The target is the DUF4102 domain of an integrase from Campylobacter sp. RM12175, possibly only part of the full protein. The site lies along a helical face, bordered by the N-terminal tail and nearby loops, and the binder is a 68-residue helical miniprotein. All structures and outcomes here are computed, not measured by experiment.

Target sequence: MHKKPMTDKELKSLKPTDKIYRKSCSYCGLMVRVMPSGNKYFEFENKANKIRLAIGEYGDISLNKAKEIAFDMLSRLKSGESLKNSGVTFGALADRLLEIKSATLAPSSIKRDRILLQKPKKLLNMDISKITTLDIIEAIKEFENGSDTPKRLFNLISQVYKSANHITRNITTDINYKYTFKSVSKQNYPTLTKTSDIKALMISIDEYNGYIL

Starting binder: MNREEAREYFKRVLKERYPDDYEQLKDSIEIMVNIYLRRKGTITLEEYLKEAYSILDEMLKEAREDEQ

The two are predicted to dock like this:
Amino acid sequence: MHKKPMTDKELKSLKPTDKIYRKSCSYCGLMVRVMPSGNKYFEFENKANKIRLAIGEYGDISLNKAKEIAFDMLSRLKSGESLKNSGVTFGALADRLLEIKSATLAPSSIKRDRILLQKPKKLLNMDISKITTLDIIEAIKEFENGSDTPKRLFNLISQVYKSANHITRNITTDINYKYTFKSVSKQNYPTLTKTSDIKALMISIDEYNGYIL
Amino acid sequence: MNREEAREYFKRVLKERYPDDYEQLKDSIEIMVNIYLRRKGTITLEEYLKEAYSILDEMLKEAREDEQ
């Protein structure tokens, strides 16, 4: 007898106990972890490979979206891809951010944010845990033209990372925007304007932070 | 293909490929539609089906093993 996948009604009916417990959703290794507080979290589990990875909180992510993510994680596992990465691309998290923001912002604001978030095409398909500060800087530098586009894009990228702090650290906090990018419209200050200068500075900062004793 | 066309296409191929297990797998149809439509332009329908069948086969294998 094949067990049917968990329904949203069944998921909602799971009651907390005084201990953390887990229940299979019977779909692509999807698990739900129920906290004593009543909060519920989705996880991907594959026993054969001894893998357990976080997906997200029920409420932020629907059961159907969690099933979709688990389906994708299982596909990646069978193709030999490493799941040590988060398994979640910057583009997927950007889409999730826009869904969340659509509950409170006008449709025109969401459309503008979506257009901006599509500009850094290299980032969209990268695993968010593998994106470096240099990747972010280079992606934004392509749009330095005296407009406020770089600032708006940086702020949106930071919002994506803030919304994903349960998956990866917000590396945008390592970027000093004013030191790295030109100011809007009237910038004639001596600034770091060459990619080679930016790379040299970022290397120096990394070496300082990781000094060898 | 649009969303309705993809949904009907995946429904048909899953019934044909998995006649005995379709009821267990039909919940995957909308998930498969979402993934394919997001990836079209970078993956062909044939390539996607091959990938999806691998996943559905794994699900059925694991379900049978869990019965014990």
């Amino acid at each position: 007898m094949h067990k049917k996948p968990m329904t949203d009604k069944e998921l909602k009916s799971l009651k907390p106990t005084d201990k953390i417990y887990r229940k299979s959703c019977s779909y692509c290794g999807l698990m739900v972890r129920v906290m004593p507080s009543g909060n519920k979290y989705f996880e991907f589990e594959n026993k054969a490979n001894k893998i357990r990875l976080a997906i997200g909180e029920y409420g932020d992510i629907s059961l159907n979206k969690a099933k979709e993510i688990a389906f994708d994680m299982l596909s990646r596992l069978k193709s030999g891809e490493s799941l040590k990465n988060s398994g979640v691309t910057f583009g997927a998290l950007a889409d999730r951010l826009l869904e969340i923001k659509s509950a409170t912002l006008a449709p025109s604001s969401i459309k503008r944010d979506r257009i901006l978030l599509q500009k850094p095409k290299k980032l969209l398909n990268m695993d968010i845990s593998k994106i470096t500060t240099l990747d972010i800087i280079e992606a934004i530098k392509e749009f330095e033209n005296g407009s406020d586009t770089p600032k708006r894009l940086f702020n949106l990228i930071s919002q994506v990372y803030k919304s994903a702090n349960h998956i990866t650290r917000n590396i945008t906090t390592d970027i000093n925007y004013k030191y790295t990018f030109k100011s809007v419209s009237k910038q004639n200050y001596p600034t770091l304007t060459k990619t080679s200068d930016i790379k040299a500075l970022m290397i120096s900062i990394d070496e300082y932070n990781g000094y060898i004793l | 293909m649009n969303r309705e066309e993809a949904r009907e296409y995946f429904k048909r191929v899953l019934k044909e490929r998995y006649p005995d297990d379709y009821e267990q797998l039909k919940d995957s149809i909308e998930i498969m539609v979402n993934i394919y439509l997001r990836r079209k332009g970078t993956i062909t329908l044939e390539e996607y089906l091959k990938e999806a069948y691998s996943i559905l086969d794994e699900m059925l294998k694991e379900a049978r093993e869990d019965e014990q």

Each step changes the template, meaning the best design so far, and is compared with it. The first template is the starting binder, which has no reliably modelled position on the target.

The first step makes I35→D in the binder's second helix, where the isoleucine has no assignable contacts. The variant ranks lower and is dropped. It too lacks a dependable binding mode, so contacts cannot explain the difference.

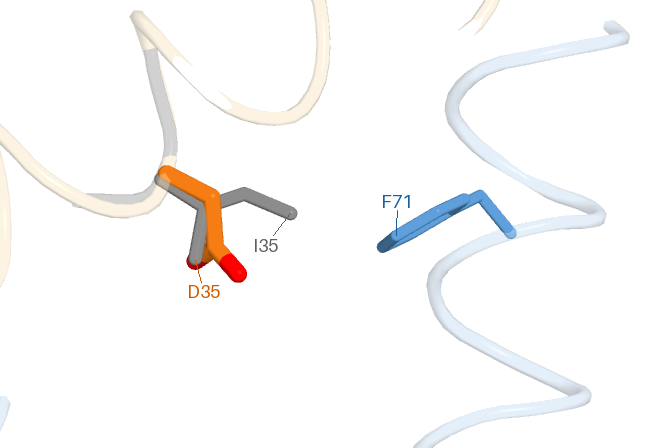
I35→D near target F71, with the old binder overlaid on the new pose; in all close-ups the old side chain is gray, the new one orange and target residues blue. These views use one predicted model apiece and draw its polar contacts as dashes; some don't hold up in repeat predictions, and the text doesn't count them.

Next comes S54→E/I55→V in the third helix, again at positions with no defined partners. The pair is predicted to strengthen binding greatly and becomes the template. The binder now docks convincingly, with E54 against target K78 and V55 against target F71, L74 and S75. The smaller valine may let the helix settle onto this largely hydrophobic patch, although this step does not separate the two changes.

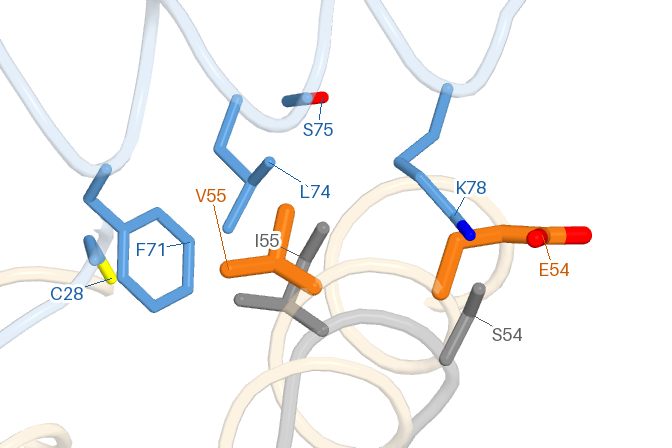
S54→E/I55→V with target F71, L74, S75 and K78.

In the same helix, E51→Q/M59→I replaces a glutamate that hydrogen-bonds to target S75 and a methionine lying against target Y27 and C28. This design ranks higher, and both changes are kept. Q51 only grazes target S75, S79 and E81, while I59 retains the methionine's partners. Removing a negative charge near E81 or placing a less flexible side chain against the loop could each contribute.

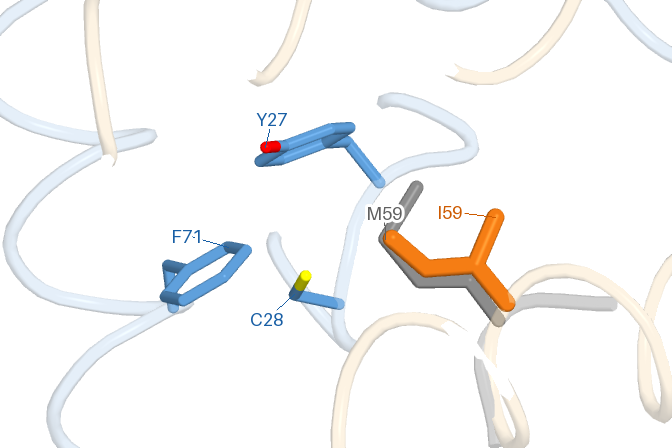
M59→I with target Y27, C28 and F71.

Q24→F alters a second-helix residue that touches and hydrogen-bonds to H2 in the target's tail. The change is predicted to stabilize the complex and is carried forward. F24 rests against H2, and binder D21 now supplies a hydrogen bond to it. An aromatic ring probably offers the histidine a broader packing surface.

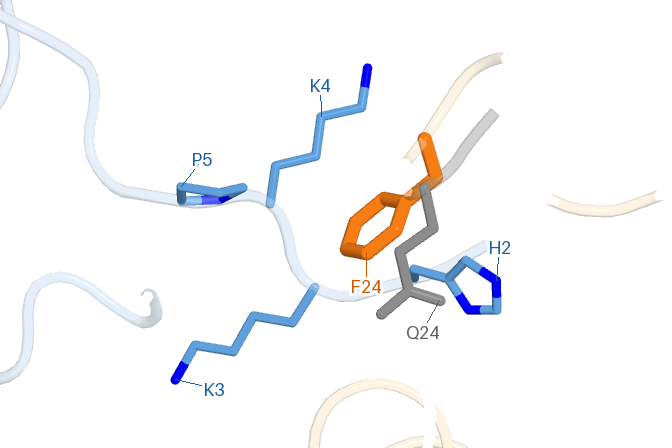
Q24→F beside target H2, K3, K4 and P5.

Q51→E/E54→S restores two starting residues. In the current template, Q51 hydrogen-bonds to target S75 and E81, and E54 just brushes target K78. The ranking is essentially unchanged, so the template stays. E51 keeps the bond to S75 and S54 contacts K78, while binder R39 loses its salt bridge to E81. Unless the two effects cancel, this suggests that V55 and I59 drove the gains from their respective pairs.

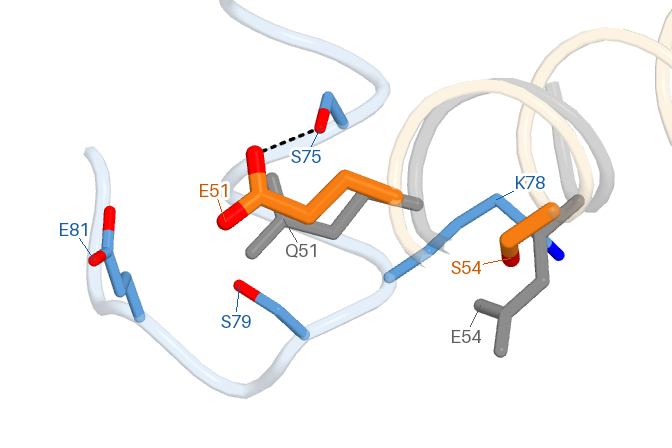
Q51→E/E54→S with target S75, K78, S79 and E81.

I35→S is made at a second-helix position that now packs against target E68, F71 and D72. Binding is predicted to weaken sharply, and the change is discarded. Serine hydrogen-bonds to D72 but gives up the packing, and binder R39 loses its salt bridges to target D72 and E81. One polar bond apparently cannot replace a nonpolar side chain covering F71.

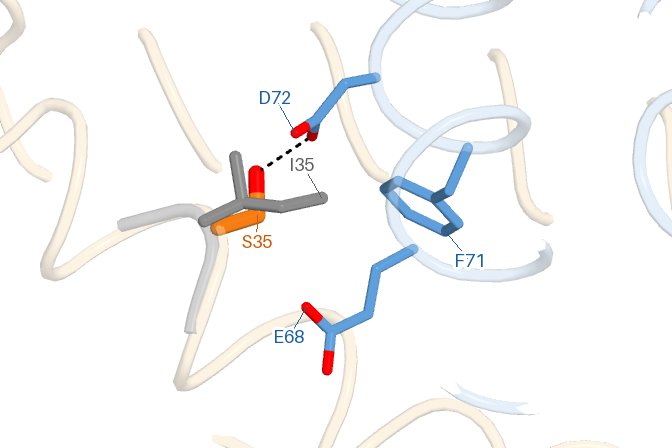
I35→S with target E68, F71 and D72.

F24→Q/V55→I changes the residue against target H2 and the one against target F71, L74 and S75. The variant ranks far lower and is not kept. Q24 still touches H2, and I55 keeps the valine's partners and also reaches target K78. However, binder D21 loses its bond to H2 and binder L56 leaves F71. Isoleucine's extra carbon may prop the helix away from the target, though losing F24 probably contributes too.

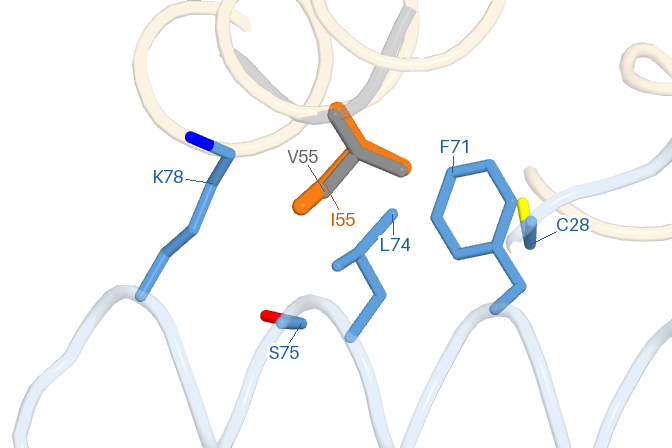
V55→I with target F71, L74, S75 and K78, the old binder overlaid on the new pose.

Q51→K puts a positive charge in place of the glutamine bonded to target S75 and E81. This is expected to hurt, and the glutamine stays. K51 forms a salt bridge with E81, but the S75 bond and binder R39's bridge to E81 disappear. The variant with E51 also lost that bridge at no net cost, so the missing S75 bond may matter more.

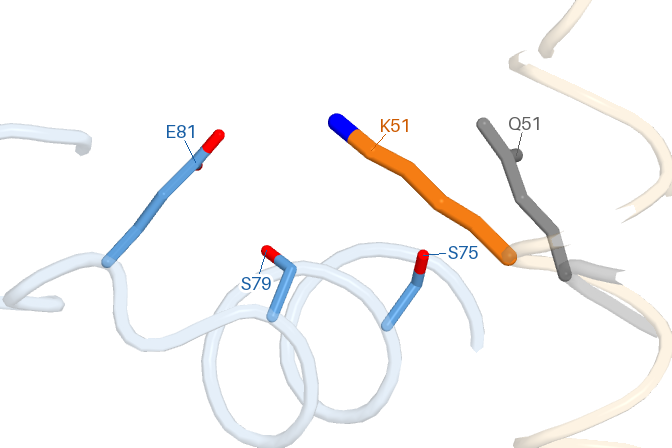
Q51→K with target S75, S79 and E81.

I35→F places an aromatic ring where isoleucine meets target E68, F71 and D72. The change is predicted to destabilize the complex severely and is rejected. The binder no longer has a credible docked position. The ring is plausibly too bulky, and together with the aspartate and serine results this points to a need for a medium-sized nonpolar residue.

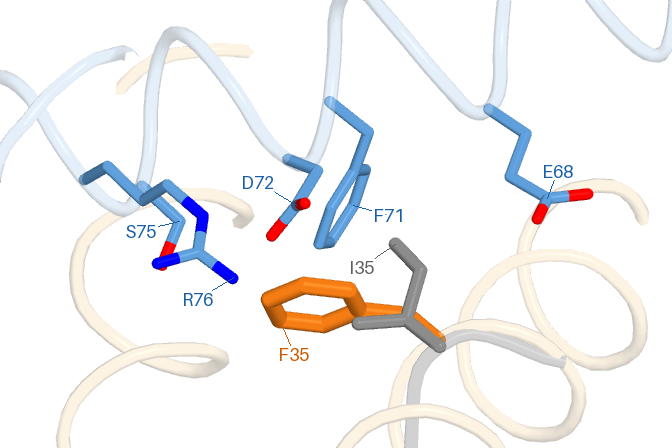
I35→F with target E68, F71 and D72, the variant overlaid on the earlier design's pose.

N34→Q lengthens a second-helix side chain that contacts and hydrogen-bonds to target E68. The design ranks lower, leaving the template as it is. Q34 still touches E68 but makes no hydrogen bond, probably because the added methylene puts the amide out of register.

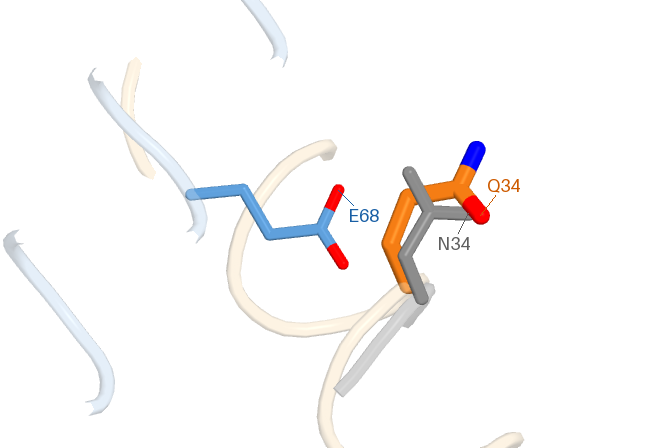
N34→Q with target E68.

In the third helix, I59→N/R64→K replaces an isoleucine against target Y27, C28 and F71 and an arginine against target H2. Together they are predicted to strengthen binding, and both enter the template. N59 touches Y27 and hydrogen-bonds to the backbone of C28, while K64 stays on H2. Binder A63 gains a backbone-to-backbone bond with target K3, and binder T42 reaches target N125. The new backbone bonds may anchor the loop and tail, but neither change is tested alone.

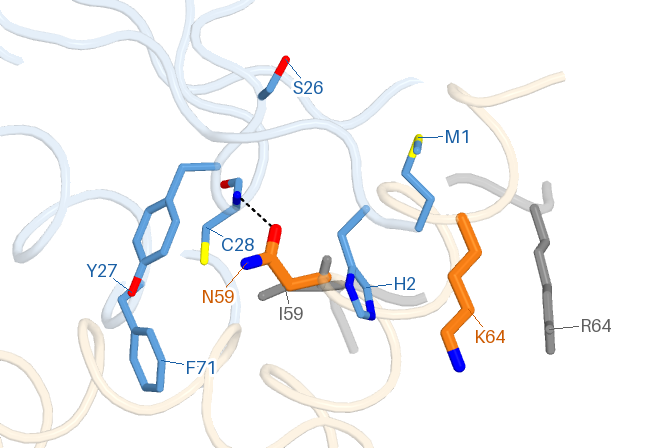
I59→N/R64→K with target H2, Y27, C28 and F71.

D21→N/R39→D alters a loop aspartate bonded to target H2 and a second-helix arginine that pairs with target E81 while lying near the like-charged target R76. The variant ranks lower and is set aside. N21 preserves the H2 bond, but D39 has no persistent partner. Binder R38 also loses its salt bridge to target E68, and the T42 contact goes. Charge reversal beside acidic target D72 and E81 is the likelier cause, though it is not isolated.

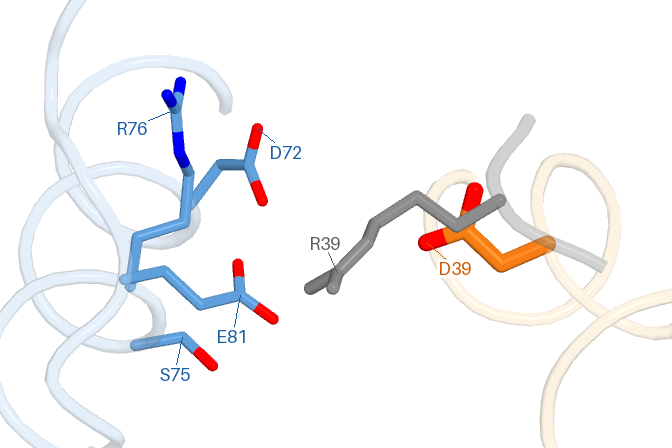
R39→D with target D72, S75, R76 and E81.

E67→A trims a residue in the binder's C-terminal loop that touches target M1. The change is expected to help and is adopted. A67 contacts both M1 and H2, although binder T42 leaves target N125. A small, uncharged side chain may let the two chain ends lie closer together.

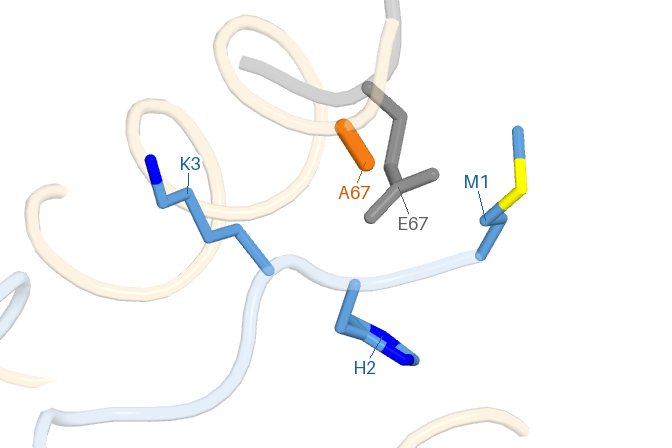
E67→A with target M1, H2 and K3.

E58→N changes a third-helix glutamate that lies against target L74 and K78 and forms a salt bridge with the lysine. Predicted binding is about the same, and E58 is retained. N58 keeps both packing contacts without the bridge, which suggests that this charge pair adds little.

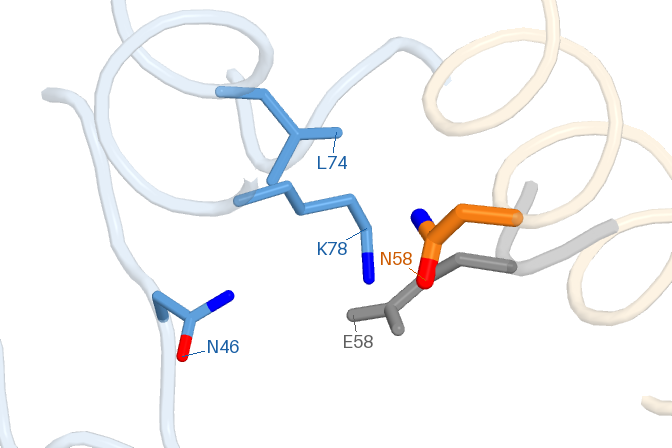
E58→N with target N46, L74 and K78.

F24→P/K64→L replaces the ring against target H2 and P5 and the lysine against H2. The design ranks much lower, and neither change is kept. P24 scarcely reaches H2, and L64 only skims M1 and H2. Despite a few new contacts with target Y27 and K78, binder A67 leaves M1 and binder R39 loses both salt bridges. Proline may distort the second helix as well as removing the ring, but the leucine could share responsibility.

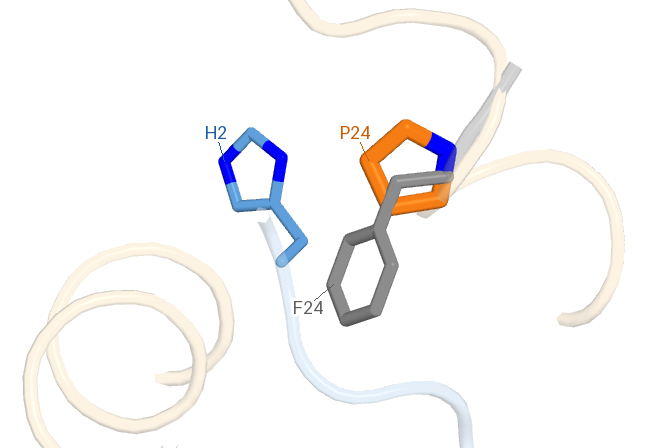
F24→P with target H2, the old binder overlaid on the new pose.

The best design is the template established by E67→A. It differs from the start by Q24→F/E51→Q/S54→E/I55→V/M59→N/R64→K/E67→A, ranks far higher, and has a confidently predicted interface.

Final binder: MNREEAREYFKRVLKERYPDDYEFLKDSIEIMVNIYLRRKGTITLEEYLKQAYEVLDENLKEAKEDAQ

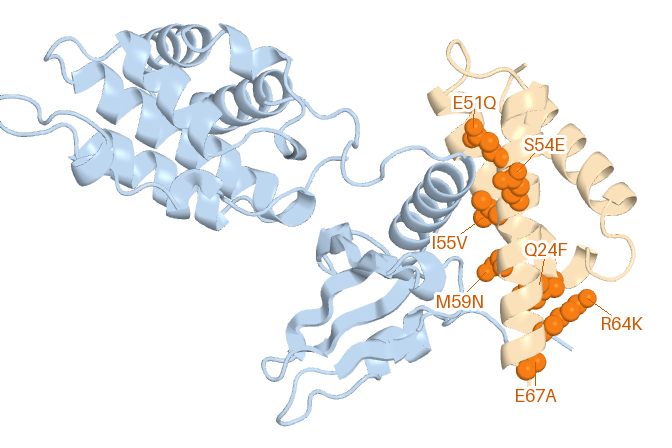
The whole final complex, with the target pale blue, the binder pale orange and side chains that differ from the start shown as orange spheres.

The predictions favor a closely fitted nonpolar core around target F71, formed by binder I31, M32, I35, A52, V55 and L56. Position 35 does best with isoleucine, as polar and aromatic replacements all rank lower, and position 55 appears to prefer valine to isoleucine. At the target's tail, they favor an aromatic residue at binder position 24, a hydrogen-bonding partner for H2 at 21 and a small residue at 67. Asparagine at 59, bonded to the target C28 backbone, is favored in combination with lysine at 64.

Along the target's acidic edge of E68, D72 and E81, the modelled interface is best served by a short amide at binder position 34 and arginines at 38 and 39. Position 51 appears to accept glutamine or glutamate, either of which can bond to target S75, while negative charges at 54 and 58 seem dispensable. The predictions argue against extra bulk in the core and lysine at 51 and, less directly, against an acid at 39 or proline at 24.